Q: The target is a death domain-containing protein from Burkholderiaceae.

Target sequence: MIPHLSERENAVERINSVCMRLFDLWCEHRSVTPLTYLLHCWPLMDSQPASIRRLRETLSELRKTHLETISAEAMQELFELADCADEILFQASVPERGARAIDRQSVRAVSA

Starting antibody Fv: VH: QVQLQESGPGLVKPSQTLSLTCSFSGFSFSIAIMTAGWIRQPSGKGLEWLAYINGDNEKEYNPSLKSRLTISKDTSKNQVSLKITSVTAADTAVYFCARENEKILNYWGQGTLVTVSS VL: DIQMTQSTSSLSASVGDRVTITCRASQRIDYALAWYQQKPGKAVKLLIYYASYLQSGVPSRFSGSGSGTDYTLTISSLQQEDFATYFCQQDEEYPWTFGQGTKLEIK

Folding the sequences together gives this model.
Amino acid sequence: MIPHLSERENAVERINSVCMRLFDLWCEHRSVTPLTYLLHCWPLMDSQPASIRRLRETLSELRKTHLETISAEAMQELFELADCADEILFQASVPERGARAIDRQSVRAVSA
Amino acid sequence: QVQLQESGPGLVKPSQTLSLTCSFSGFSFSIAIMTAGWIRQPSGKGLEWLAYINGDNEKEYNPSLKSRLTISKDTSKNQVSLKITSVTAADTAVYFCARENEKILNYWGQGTLVTVSS
Amino acid sequence: DIQMTQSTSSLSASVGDRVTITCRASQRIDYALAWYQQKPGKAVKLLIYYASYLQSGVPSRFSGSGSGTDYTLTISSLQQEDFATYFCQQDEEYPWTFGQGTKLEIK
Repeated sequence: MIPHLSERENAVERINSVCMRLFDLWCEHRSVTPLTYLLHCWPLMDSQPASIRRLRETLSELRKTHLETISAEAMQELFELADCADEILFQASVPERGARAIDRQSVRAVSA
Repeated sequence: QVQLQESGPGLVKPSQTLSLTCSFSGFSFSIAIMTAGWIRQPSGKGLEWLAYINGDNEKEYNPSLKSRLTISKDTSKNQVSLKITSVTAADTAVYFCARENEKILNYWGQGTLVTVSS
Repeated sequence: DIQMTQSTSSLSASVGDRVTITCRASQRIDYALAWYQQKPGKAVKLLIYYASYLQSGVPSRFSGSGSGTDYTLTISSLQQEDFATYFCQQDEEYPWTFGQGTKLEIK
């Protein structure tokens, strides 16, 4: 009753569940184009942030370029995927601090 | 339950800087990775998009207002802020913050009225 | 800039009516269109995105259609709570722009 899967392991399971539902849906409807995009980035080779980001970006590109191939049901799954992926990517980047100094510009002190 | 809440000064004198803050709550993750921004609505008029900031801290501004706008994000407080410099009566409006996901403004705050008056 | 035009600024209808609100873009926007509902003192609510997709939690009586430059929002059977102002918005290019709004008055 106490699954001590790491937060990342739990989040990856959620991602795989969404992808499995999308796979089943697109197979049932013979949706070749969406399936091609999904199978290009899933199953995941690993759970590293780069792999999660690639999955998220690939399916976002499907939506942008082939909107007509996506049902309302699939679109809901894609939004859940985006949220799950973003949560994973954020969790992977945070060492318990607030914002990292994502400094777009360094203004060196004149003592520089 | 996701909520966005704007906070602003209510009344600002002309030529001053208007500062607005949007607080995010109910999300299961930090605003560090979210795209969020500001829209305003002058009384009896349409909505005008002002600015957005994304998860990479890249910013976009309405070109007609760009020189007066600054958007920023404070991820430790789950807040996004907007400053508008050199305000005039034309800046009197209800100001809304909103979260954007995949080009969709899917969550909005209730808005806060800011009046610019002597 | 892409201008969004809602030709009707105010519309009166009765509960149960079918209502159609139109929106035209000054150039093609390829389904990059959303519809919002605004009630005084409340957060703006997303209804329709990508021209025809219904946002989660929005009643099925709302629907969107259109392509190119011409888009419509339809309420199939108007309810009392649908009294509001409705805005379209394009997200094809910055700056994102909104229509002027159509106020729906229930009579």

A: All structures and binding effects here are computed rather than measured, so they may be mistaken.

Q: Take H:Gly55, which has no steady target contact (H: and L: mark the binder's heavy and light chains, each numbered sequentially; target residues have no prefix). Is the binder worse after H:Gly55Arg?

A: No, it is predicted to bind about the same. The arginine forms a salt bridge with Asp86, but this brings no clear gain, and the glycine stays.

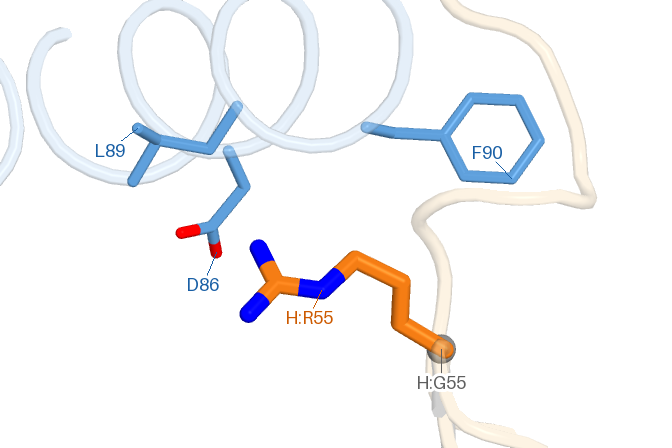
H:Gly55Arg near Asp86, Leu89 and Phe90, with the old binder overlaid on the new pose, the old residue gray, the new orange and the target blue. Only one of the repeated predictions is pictured each time, with dashes for its possible hydrogen bonds; the text follows the consensus of the predictions, so the two can differ.

Q: H:Ile33 rests against Asp86, Glu87 and Phe90. What happens to binding with H:Ile33Ser?

A: Predicted binding increases, making this the best design so far. Serine keeps the Phe90 contact and hydrogen-bonds to Glu87, while H:Phe29 reaches Cys84 and L:Tyr31 reaches Leu67. A small hydroxyl group probably suits this acidic spot better than a branched hydrocarbon.

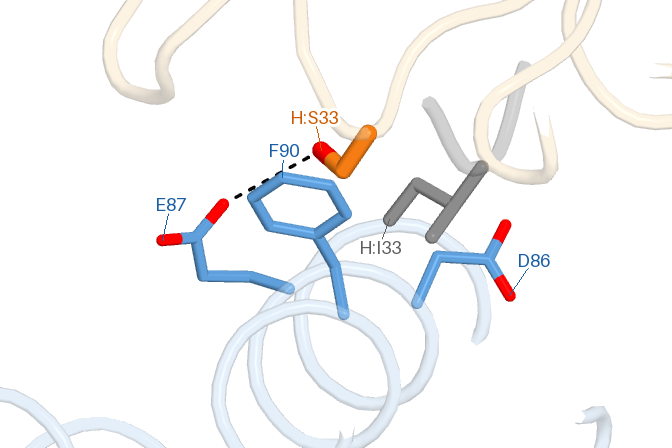
H:Ile33Ser beside Asp86, Glu87 and Phe90.

Q: L:Tyr49 touches Met75 and Phe79 and hydrogen-bonds to Gln76. L:Tyr53 hydrogen-bonds to the backbone of Leu67 and Ile70. How do L:Tyr49Trp and L:Tyr53Phe together change affinity?

A: They are expected to lower it sharply, and neither is kept. No reliable pose emerges. Losing both hydroxyls or adding tryptophan's bulk could be responsible, but the two changes cannot be separated.

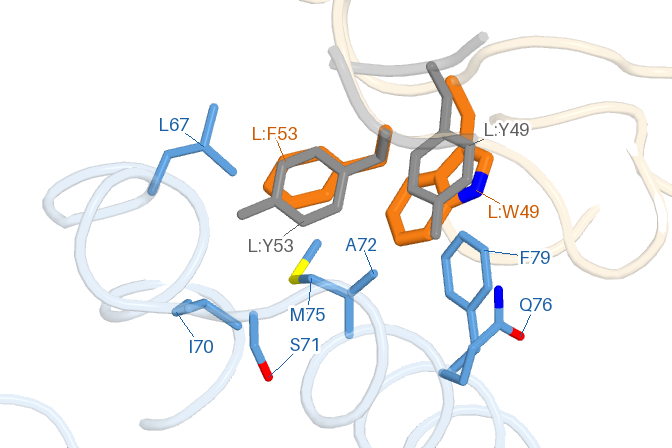
L:Tyr49Trp and L:Tyr53Phe among Leu67, Ile70, Met75, Gln76 and Phe79.

Q: H:Ser33 hydrogen-bonds to Glu87, and L:Tyr50 to Arg63 while lying against Leu67, Met75 and Phe79. Does combining H:Ser33Asp with L:Tyr50Gln hurt binding?

A: Yes, predicted binding suffers badly, so the pair is dropped. The binder cannot be placed with confidence. Aspartate may repel Glu87, and glutamine lacks a ring to cover the hydrophobic residues, but either change could dominate.

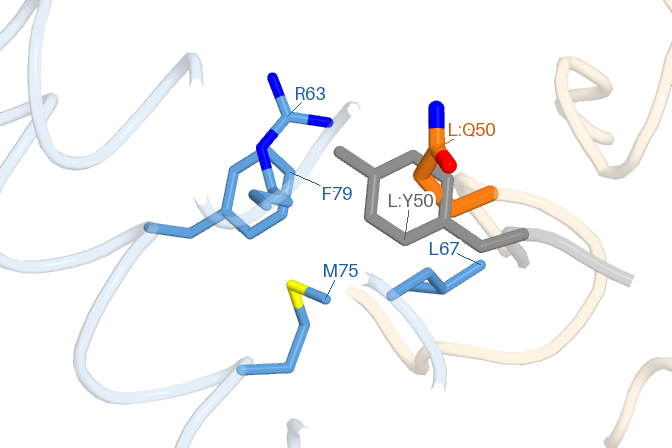
L:Tyr50Gln with Arg63, Leu67, Met75 and Phe79.

Q: With H:Ser33 in place, H:Gly55 just grazes Phe90. How would H:Gly55Arg change engagement now?

A: It strengthens modelled engagement and is carried forward. Arginine pairs with Asp86 and lies against Leu89, despite the positive Arg53 and Arg56 nearby. The same change is neutral alongside H:Ile33, so its benefit seems to depend on the serine, which may leave more room around Asp86.

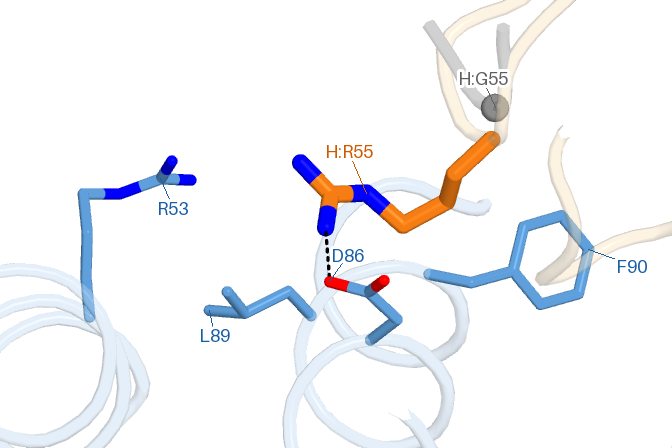
H:Gly55Arg with Arg53, Asp86, Leu89 and Phe90.

Q: L:Ala32 makes no consistent contact. Is a candidate with L:Ala32Glu worse than the best design so far?

A: No, it is predicted to bind better, and the change is kept. Glutamate forms a salt bridge with Arg63. Its charge may also offset that of H:Lys103, which now lies close to the same arginine.

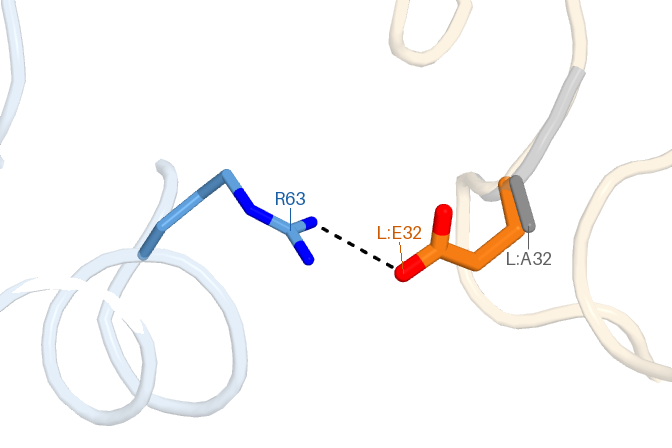
L:Ala32Glu beside Arg63.

Q: In CDR-H3, H:Glu102 forms salt bridges with Arg56 and Arg63, hydrogen-bonds to Ser60 and touches Phe79 and Ala82. What happens with H:Glu102Tyr?

A: Computed binding decreases steeply, so glutamate stays. Tyrosine settles against Ser60, Leu78, Phe79 and Ala82, but the salt bridges vanish, and L:Tyr50 loses its Arg63 hydrogen bond and Phe79 contact. Packing apparently cannot replace the negative charge.

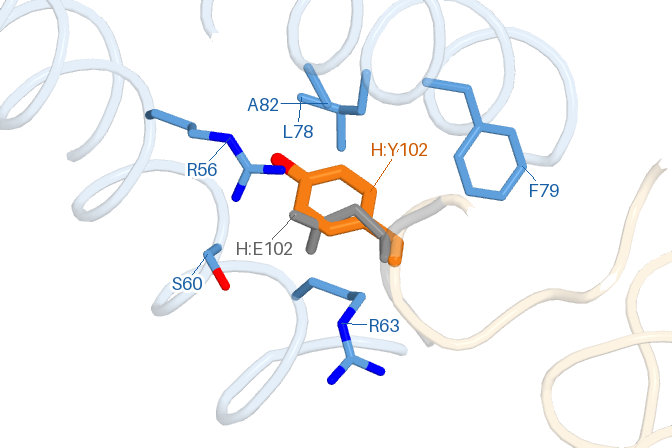
H:Glu102Tyr among Arg56, Ser60, Arg63, Leu78 and Phe79.

Q: How does H:Glu102Arg, replacing that same partner of Arg56 and Arg63, change affinity?

A: It is expected to lower it greatly and is set aside. There is no trustworthy pose, but repulsion from the two target arginines is a likely cause.

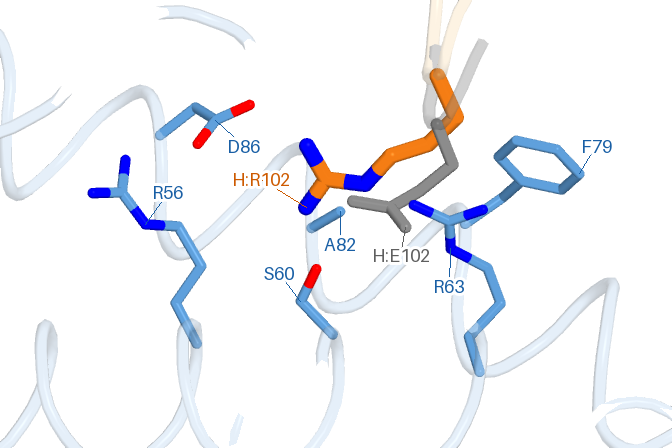
H:Glu102Arg with Arg56, Ser60, Arg63 and Phe79.

Q: H:Ser28 only brushes Arg14, and H:Ile104 leans on Phe79. Do H:Ser28Arg and H:Ile104Val together hurt binding?

A: No, they help in the prediction, and both join the best design so far. Arginine forms a salt bridge with Glu80, though it sits near the like-charged Arg14, and valine still touches Phe79. The new charge pair is a plausible contributor, but no candidate isolates either change.

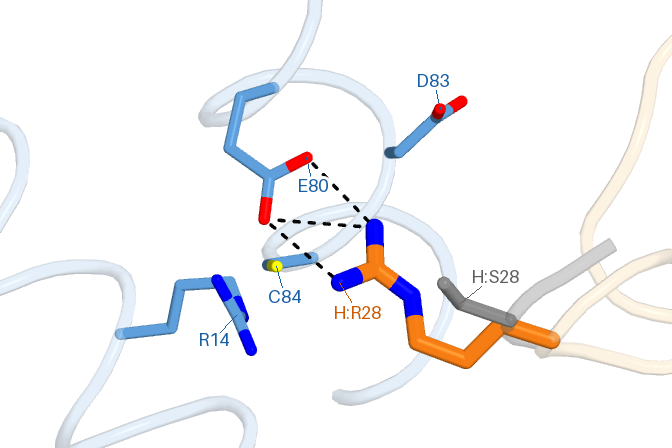
H:Ser28Arg near Arg14, Glu80, Asp83 and Cys84.

Q: H:Glu102 still holds Arg56, Ser60 and Arg63. How would H:Glu102Lys change engagement?

A: It weakens modelled engagement severely and is not kept. The pose is again uncertain. Like arginine, lysine presumably brings positive charge to a site that favors negative.

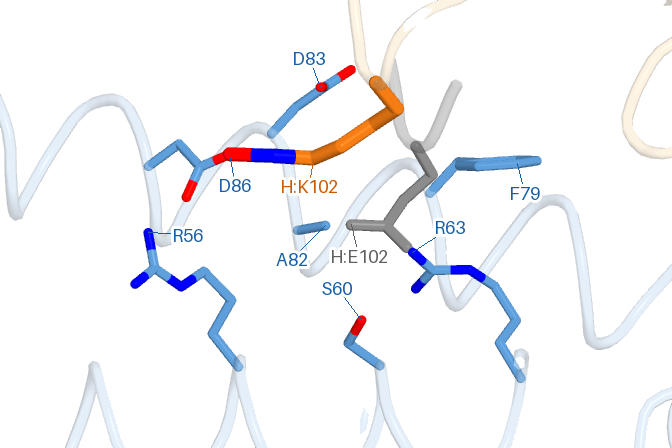
H:Glu102Lys with Arg56, Ser60, Arg63 and Phe79.

Q: H:Arg55 pairs with Asp86 and lies along Leu89 and Phe90. Is the binder worse after H:Arg55Glu?

A: Yes, it is predicted to bind far worse, so arginine stays. Glutamate touches Phe90 but sits near Asp86, which probably repels it. The pose shifts: H:Arg28 gains a salt bridge with Glu87, but H:Ser33 loses its hydrogen bond there, H:Phe29 leaves Cys84 and H:Ala32 leaves Phe90.

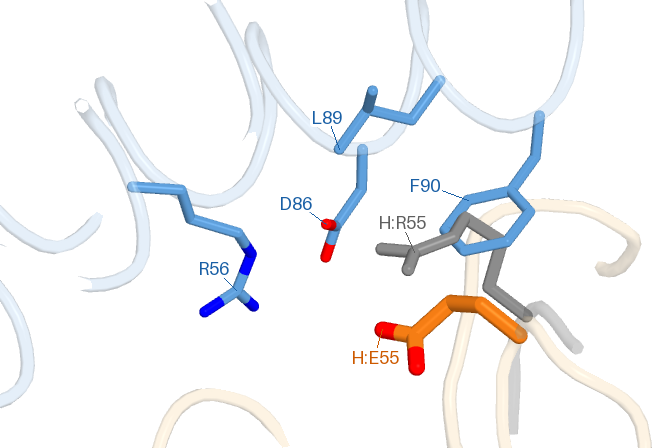
H:Arg55Glu near Arg56, Asp86, Leu89 and Phe90.

Q: What happens to binding if H:Glu102Ala shortens the side chain that reaches Arg56, Ser60 and Arg63?

A: Predicted binding decreases, and glutamate is retained. Alanine touches only Phe79, and L:Tyr50 loses its hydrogen bond to Arg63. The drop is milder than with tyrosine, arginine or lysine, perhaps because alanine adds neither bulk nor positive charge, and L:Glu32 and L:Glu92 gain salt bridges with Lys64.

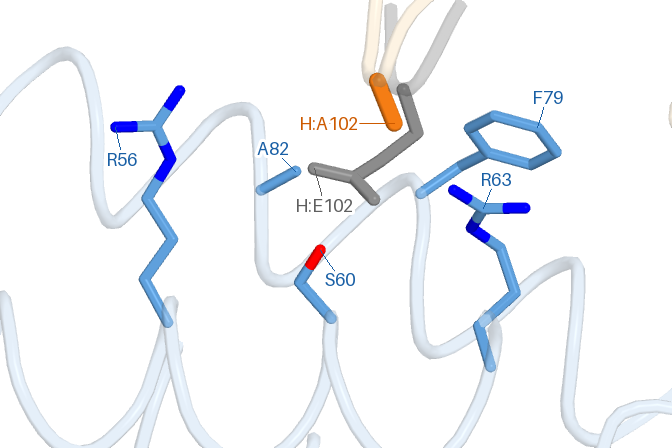
H:Glu102Ala among Arg56, Ser60, Arg63 and Phe79.

Q: H:Ser33 contacts Glu87 and Phe90, while H:Asn101 hydrogen-bonds to Asp83 and the Phe79 backbone. How do H:Ser33Met and H:Asn101Phe change affinity?

A: Together they lower computed affinity by a wide margin, and both are dropped. Methionine touches Phe90, and phenylalanine meets Phe79, Ala82 and Asp83. Both positions lose their hydrogen bonds, and H:Arg28 loses its bridge to Glu80. Large nonpolar groups probably suit this acidic stretch poorly, though each change's share is unknown.

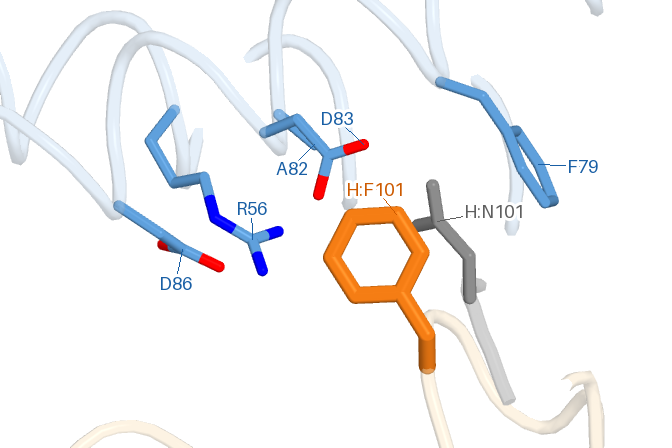
H:Asn101Phe near Phe79, Ala82, Asp83 and Asp86.

Q: The framework residue L:Tyr49 contacts Met75, Gln76 and Phe79. Does L:Tyr49Ile hurt binding?

A: Yes, the predicted loss is large, so tyrosine stays. Isoleucine reaches only Phe79, and the neighboring L:Tyr50 loses its hydrogen bond to Arg63. The site seems to favor tyrosine's combination of a flat ring and a hydroxyl that reaches Gln76.

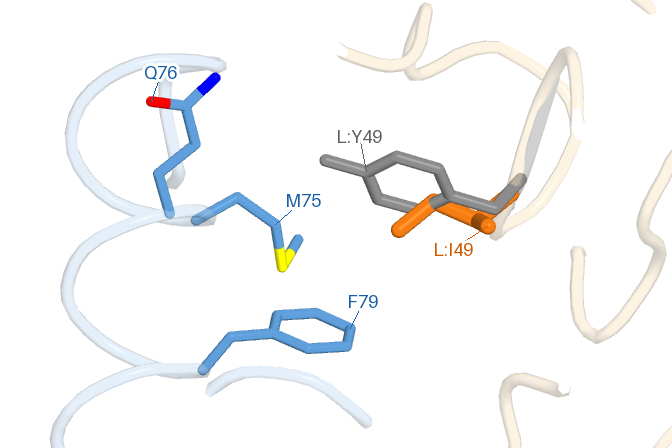
L:Tyr49Ile beside Met75, Gln76 and Phe79.

Q: H:Ser33 hydrogen-bonds to Glu87 and touches Phe90. How would H:Ser33Asn change engagement?

A: It weakens modelled engagement, and serine remains. Asparagine rests against Asp86 and Glu87 without the hydrogen bond. Both it and H:Ala32 are out of contact with Phe90, which H:Asp56 now touches. Polarity alone seems insufficient, and serine's short reach probably matters too.

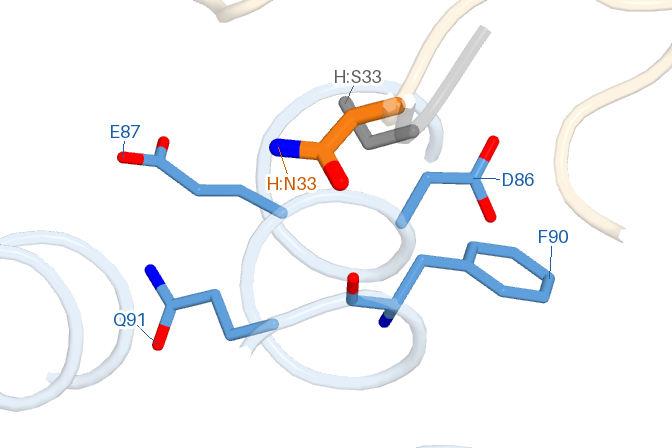
H:Ser33Asn with Asp86, Glu87, Phe90 and Gln91.

Q: Which candidate ranks best overall?

A: The one carrying H:Ser28Arg, H:Ile33Ser, H:Gly55Arg, H:Ile104Val and L:Ala32Glu. It is predicted to bind far better than the start, with a confidently modelled interface.

Its sequence: VH: QVQLQESGPGLVKPSQTLSLTCSFSGFRFSIASMTAGWIRQPSGKGLEWLAYINRDNEKEYNPSLKSRLTISKDTSKNQVSLKITSVTAADTAVYFCARENEKVLNYWGQGTLVTVSS VL: DIQMTQSTSSLSASVGDRVTITCRASQRIDYELAWYQQKPGKAVKLLIYYASYLQSGVPSRFSGSGSGTDYTLTISSLQQEDFATYFCQQDEEYPWTFGQGTKLEIK

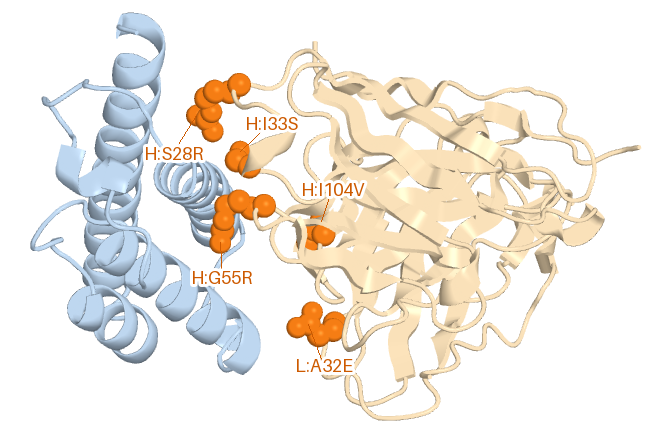
The whole final complex, with the target pale blue, the binder pale orange and side chains that differ from the start as orange spheres.

Q: What does this target want from a binder?

A: The predictions favor matching its charged patches while covering its exposed hydrophobic residues. Arg56 and Arg63 call for acidic partners, above all H:Glu102, supported by L:Glu32.

The acidic helical stretch of Glu80, Asp83, Asp86 and Glu87 favors positive charges and compact hydrogen-bond donors. H:Arg99 and H:Asn101 meet Asp83, H:Ser33 meets Glu87, and H:Arg55 meets Asp86, helping once that serine is present. H:Arg28 reaches Glu80, though its predicted benefit is seen only together with H:Val104.

Leu67, Met75 and Phe79 favor the tyrosine cluster of L:Tyr49, L:Tyr50 and L:Tyr53, which supplies both packing and hydrogen bonds.

The predictions argue against removing or reversing the charge of H:Glu102, placing an acid beside Asp86, enlarging H:Ser33, or giving up hydrogen bonds for hydrophobic bulk.